User: The target is TusC, a tRNA 2-thiouridine(34) synthase subunit from Rheinheimera: MKKIAVILSHSPFDGAISREAHDMIMALAAVEHQVTVIYQDAAVLQLLPIRRSAALGCKDYTPAQKLFELYEVAAVVADACALQLYQILPEQCLITVTVMSDQAIQALLAQQQHILRF

The starting design is a 67-residue minibinder: GIDGRRKVSVFDKDGNLRFEVDLEEESSYYAFLDYLEKHGIPPIDEDAEYSYSRKIFDLIIEFLNNN

Here is the predicted structure of the unmutated complex.
């Protein structure tokens, strides 16, 4: 068991990297690591409901973020500045997030054994 | 295309970069294997039919499990 932070930095529309990050989070939580997920920059857009047409395929992973609670992800954090920049209110998000300042996020990262950035 | 490479960066608790891999590059896969070997981490026997991104993904998980 390790304390692992996963920092997300890309929008859900920026290729496959955000889906790959989600898959990593789920894999780490499934083996019972203490996973903290941190949404920064454009990644806060992953927290919004997204509808995709059938022509775009069935690659919308964003509703699967609701599995974080089931897999006992230790914390789900959104950067306050990023939410403000994209004009996202916490109540608009698909999942419950803890909103933190840059300073609070740095303190949280100092408690982690590994930090992954996607 | 314009999409550029997709990278995963792994840091220690002090913010020092431990390694960085491009999930879409064959050369990145072999460079990561070399990194693991130099740090005494035994190679994982991966299924040859997996894409390089999946192989890299599994190696990252194994690294985190053991370190």
């Amino acid at each position: 068991m390790k304390k692992i932070a996963v920092i997300l930095s890309h929008s859900p529309f920026d290729g496959a990297i955000s889906r790959e990050a989600h898959d990593m989070i789920m894999a780490l939580a499934a083996v019972e690591h203490q996973v903290t997920v941190i949404y920064q920059d454009a990644a806060v857009l992953q927290l919004l409901p997204i509808r995709r047409s059938a022509a775009l395929g069935c690659k919308d992973y964003t509703p699967a973020q609701k599995l974080f609670e089931l897999y006992e992800v230790a914390a789900v954090v959104a950067d306050a500045c990023a939410l403000q920049l994209y004009q996202i209110l916490p109540e608009q998000c698909l999942i419950t997030v803890t909103v933190m300042s840059d300073q609070a996020i740095q303190a949280l990262l100092a408690q982690q054994q590994h930090i992954l950035r996607f | 295309g314009i999409d550029g490479r997709r990278k995963v960066s792994v840091f220690d608790k002090d913010g020092n970069l431990r390694f960085e891999v491009d999930l879409e590059e064959e050369s990145s896969y072999y460079a990561f294997l070399d990194y693991l070997e130099k740090h005494g981490i035994p190679p994982i026997d991966e299924d040859a039919e997996y894409s390089y991104s999946r192989k890299i993904f599994d190696l990252i998980i194994e690294f985190l499990n053991n370190n």

How does it sit?

Expert: Every structure and outcome here comes from prediction, with no affinity measured. The binder's first strand pairs with the target's last through backbone hydrogen bonds, S9 to R117 and F11 to I115. Its second helix lays F57, I60 and I61 against target M24, with L64 reaching toward the target's sheet. Mutations always refer to the binder, and the residues it touches belong to the target.

User: Round 1 is R6→H + L64→E. R6 rests on I17, and L64 on I4, L28, H114 and L116. What happens?

Expert: The variant scores far below the start, with no reliable binding pose. Burying glutamate in a largely nonpolar pocket is probably costly, though H6 may contribute.

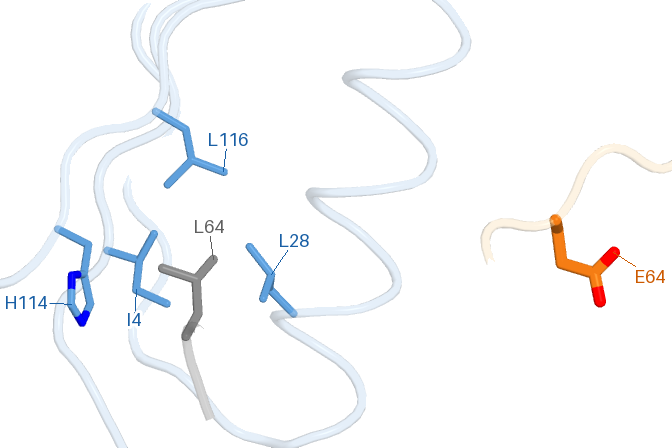
L64→E overlaid on the earlier pose near I4, L28, H114 and L116, with old side chains gray, new ones orange and target residues blue. Dashes in these pictures mark polar contacts in a single prediction; the text follows the consensus of the predictions, so the two can differ.

User: What about F11→Y + F57→L + L64→W + N67→G? F11 touches I115 and R117, F57 covers E20, D23 and M24, L64 fills its pocket, and N67's backbone bonds to K2.

Expert: This is predicted to weaken binding greatly, and its placement is uncertain. Tryptophan may overfill the pocket, but four simultaneous mutations obscure the cause.

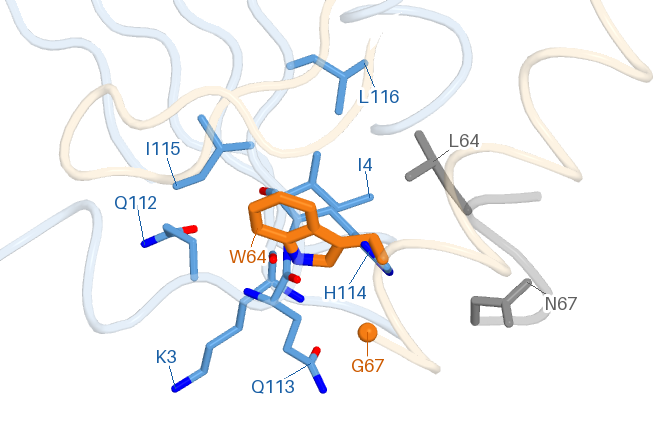
L64→W and N67→G overlaid on the earlier pose near I4, H114 and L116.

User: And N65→K, where the asparagine hydrogen-bonds to H33?

Expert: It outperforms the start in silico and becomes the parent sequence. K65 only grazes K2, but binder V8 gains L116 and S53 hydrogen-bonds to E20, while L64 loses L28. The benefit may come from this resettling.

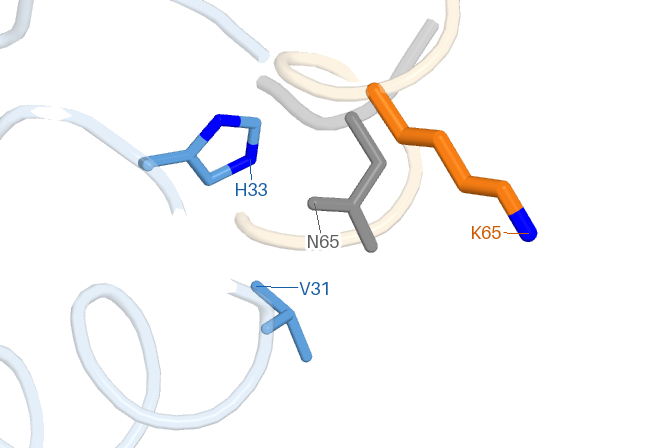
N65→K beside target V31 and H33.

User: Round 4 is F11→Y + F57→K. In this parent, F11 lies on I115, and F57 on E20, M24 and F118.

Expert: The pair is predicted to boost binding and is carried forward. Y11 keeps the same contacts, and binder R6 leaves I17. K57 forms salt bridges with E20 and D23 while still touching M24. Lysine plausibly suits this spot, with a nonpolar stem for methionine and a charged tip for the acids, although it is not tested alone.

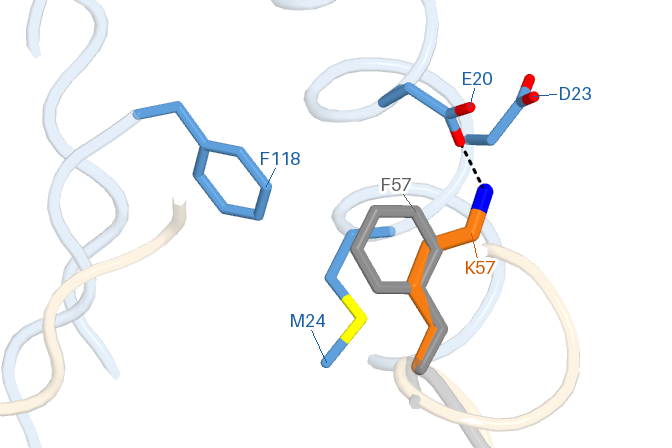
F57→K among target E20, D23, M24 and F118.

User: How does Y11→W + I61→F fare? Y11 contacts I115, and I61 contacts M24.

Expert: It is predicted to bind much more weakly. W11 holds I115, while F61 trades M24 for A27, L28 and V31. Binder E24 also nears target E20. The bulky rings may shift the fit and bring these like charges together.

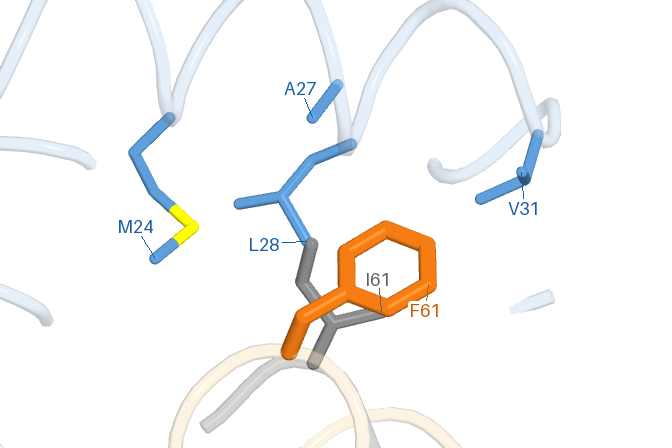
I61→F with target M24, A27, L28 and V31.

User: What does K7→R do? The lysine just brushes I17, R117 and F118.

Expert: It scores below the parent sequence. Arginine makes the same marginal contacts. Binder E24 again approaches target E20, so repulsion is a possible reason.

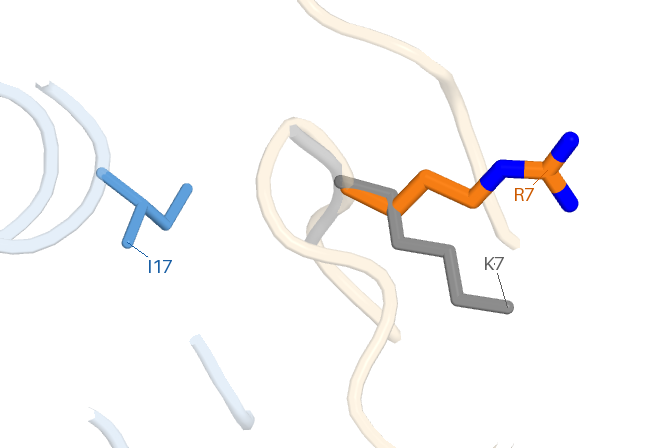
K7→R near target I17.

User: Round 7 is V8→G + L23→V. V8 sits against L116 and F118, and L23 against E20.

Expert: This is predicted to diminish binding sharply, leaving no dependable pose. Both side chains shrink, and glycine probably loosens the pairing strand as well as removing its packing.

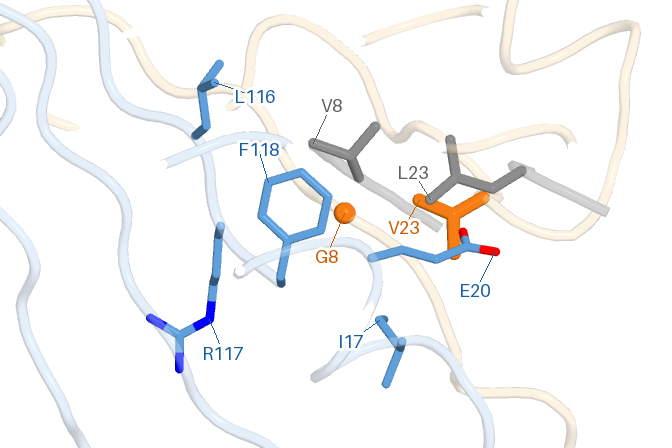
V8→G and L23→V near target I17, E20, L116 and F118.

User: And G4→Y + V8→Y? G4's backbone bonds to H10, and V8 has those same two partners.

Expert: The variant underperforms badly in silico and cannot be placed with confidence. Tyrosine may crowd position 8, or the loop may need glycine's flexibility.

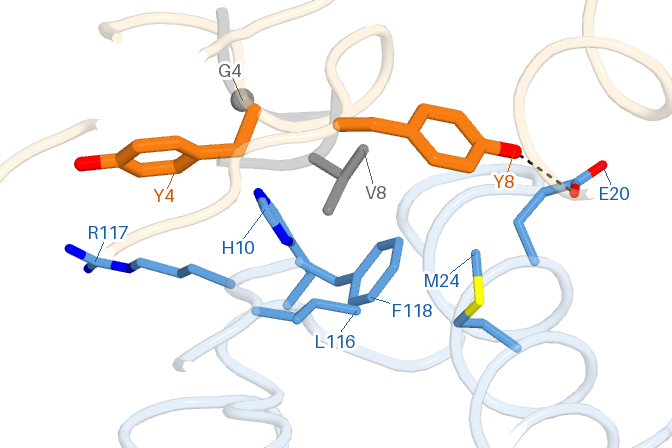
G4→Y and V8→Y near target H10, L116 and F118.

User: Round 9 is V8→F + R18→S, replacing that valine and an arginine that hydrogen-bonds to H114.

Expert: It scores far below the parent sequence. F8 keeps F118 but loses L116, and S18 has no lasting contact. Binder R6 gains a salt bridge to E20, yet S53 loses its bond there and Y11 stops packing on I115. A larger ring and a lost polar anchor may both disturb the strand's fit.

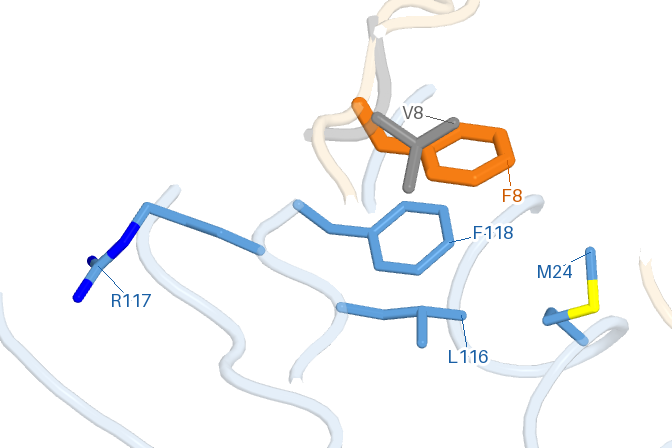
V8→F among target M24, L116, R117 and F118.

User: What about Y11→F + S51→P? Y11 pairs with and leans on I115, while S51 has no regular partner.

Expert: Predicted binding is much weaker, with no convincing pose. Proline could distort the binder's loop, or the tyrosine hydroxyl could matter. The contacts cannot say which.

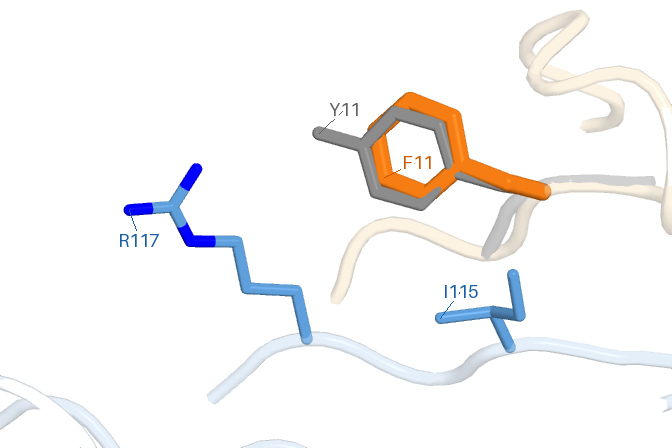
Y11→F beside target I115 and R117.

User: Round 11 is Y11→F + N67→I. Y11 touches I115, and N67's backbone bonds to K2.

Expert: This underperforms by a wide margin in silico. I67 keeps the K2 bond and adds H114, but F11 retains only its backbone bond to I115. Binder K65 gains V31, while K13 loses Q113 and R18 loses H114. Tyrosine may help seat this edge, though the starting design docks with phenylalanine.

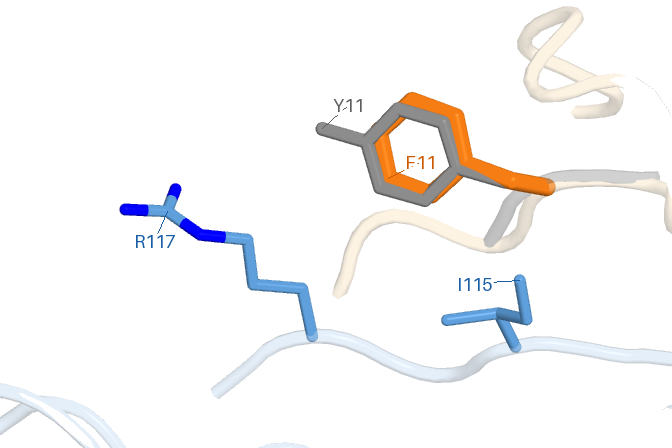
Y11→F with target I115 and R117.

User: And R5→M + L64→S? R5 lies against D14, and L64 against I4, H114 and L116.

Expert: The combination is predicted to weaken binding severely, and no trustworthy pose emerges. Serine likely leaves the pocket empty, while methionine removes a positive charge beside D14.

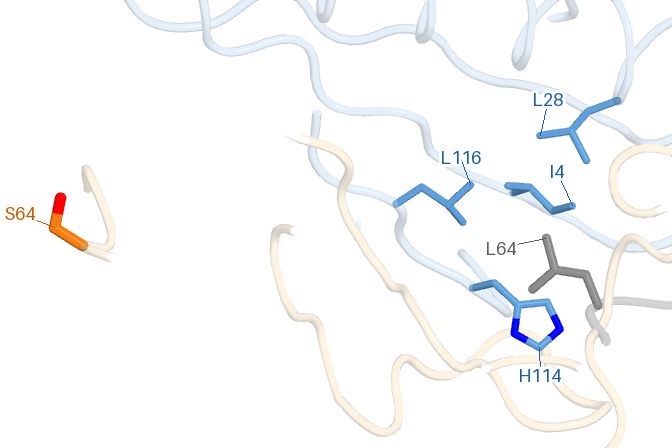
L64→S overlaid on the earlier pose near I4, L28, H114 and L116.

User: Round 13 is S9→F + K65→W. S9 pairs with R117's backbone, and K65 skims K2.

Expert: It scores about level with the parent sequence, which stays. F9 keeps the backbone bond and packs against R117, W65 reaches M1, V31 and H33, and binder Y11 hydrogen-bonds to R117. Why these extra contacts bring no gain is unclear.

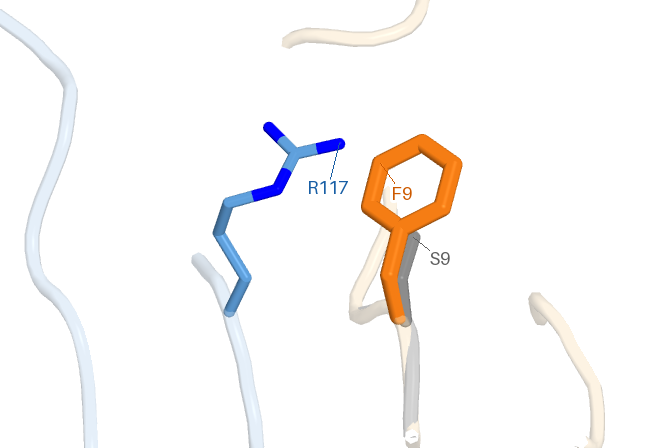
S9→F beside target R117.

User: How about R5→W + D12→N? R5 contacts D14, and D12 lightly touches Q113 and I115.

Expert: The variant is predicted to bind more weakly. W5 only grazes D14 and I17, while N12 behaves like the aspartate. Losing arginine beside an acid is a plausible cause.

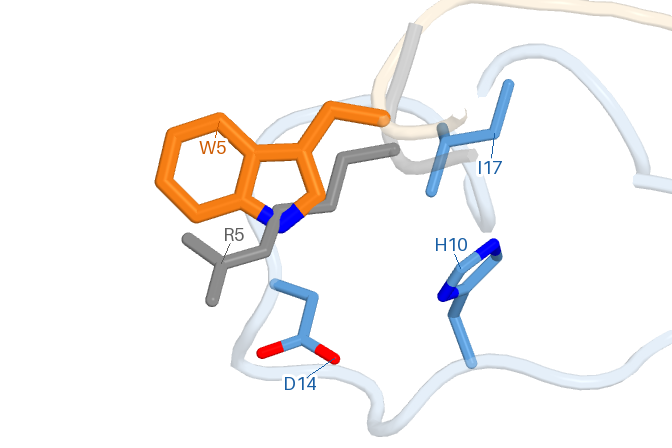
R5→W near target H10, D14 and I17.

User: Round 15 is R6→L + N67→I. R6 now scarcely reaches I17, and N67 has its backbone bond to K2.

Expert: This is predicted to strengthen binding and becomes the parent sequence. L6 settles on A16 and I17, a nonpolar patch that probably suits leucine. I67 keeps K2 and adds H114, as in round 11, which hints that Y11→F was the liability there.

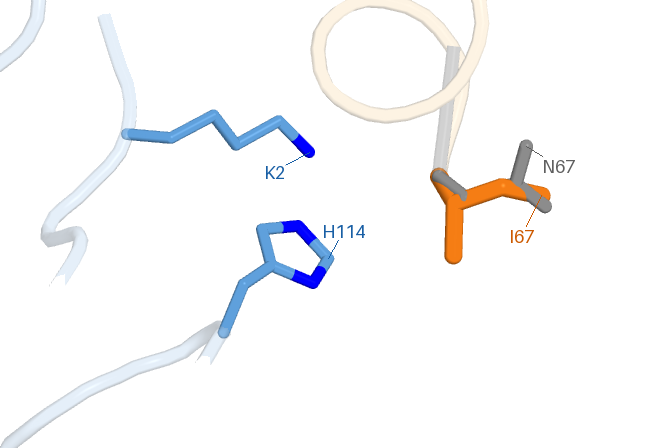
N67→I with target K2 and H114.

User: What of K7→R + A48→P + I61→M + N66→L? K7 is marginal, I61 touches M24, and A48 and N66 lack steady partners.

Expert: The set outperforms the parent sequence in silico and replaces it. M61 keeps M24 and adds A27, L28 and V31, and binder L64 gains a backbone bond to H114. R7 and L66 make only glancing contacts, and P48 none that last. Flexible methionine seems to span the patch where F61 gave up M24, but no variant isolates it. R7 comes along despite scoring lower alone.

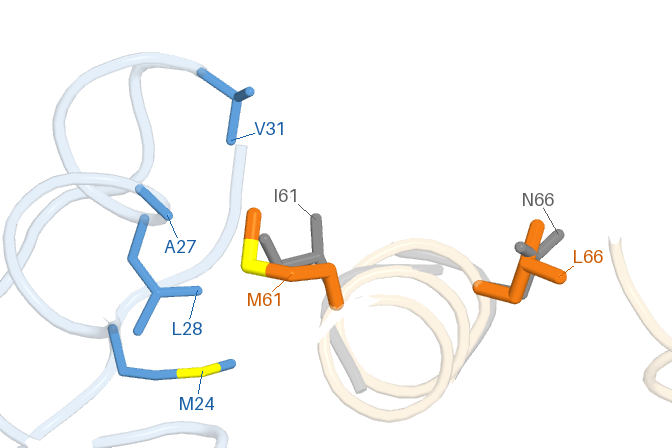
I61→M and N66→L, with target M24, A27, L28 and V31.

User: And V8→Q, with the valine now resting on F118?

Expert: It is predicted to bind far more weakly, without a credible pose. This single mutation shows that position 8 matters. Compact, nonpolar valine probably fits where longer, polar glutamine cannot.

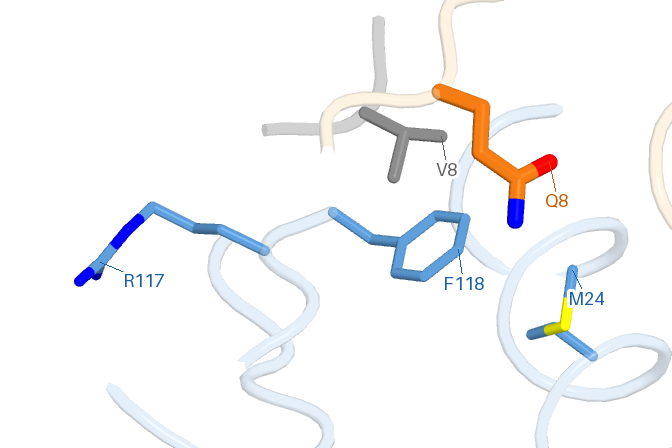
V8→Q near target M24, R117 and F118.

User: Which design is best overall?

Expert: The round 16 design, which scores far above the start and has a confidently predicted interface: GIDGRLRVSVYDKDGNLRFEVDLEEESSYYAFLDYLEKHGIPPIDEDPEYSYSRKIKDLIMEFLKLI

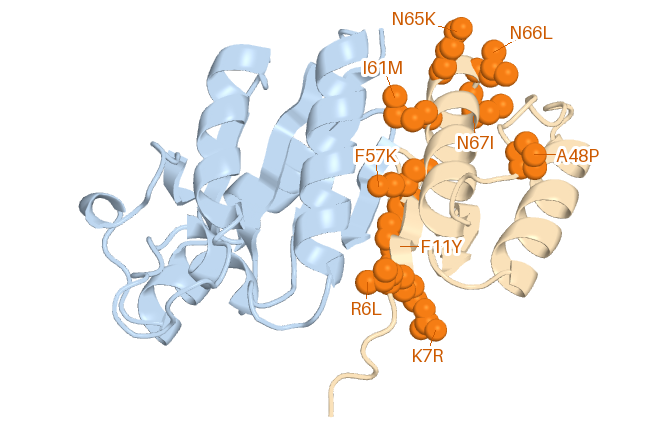
The final complex, with the target pale blue, the binder pale orange and side chains that differ from the start as orange spheres.

User: What does this target want from a binder?

Expert: The predictions favor a strand paired with target I115 and R117, carrying compact V8 against F118, V10 against L116 and tyrosine at 11, with R18 bonding to H114 nearby. On the helix, they favor S53 and K57 facing the acidic patch, I60 and flexible M61 over M24, and L64 in the pocket of I4, H114 and L116. Nonpolar L6 and I67 cover the edges.

They disfavor replacing V8 or L64, putting large rings at 11 and 61 together, dropping R5, and bringing acids near E20. Most of these lessons rest on combined mutations, so individual credit remains uncertain.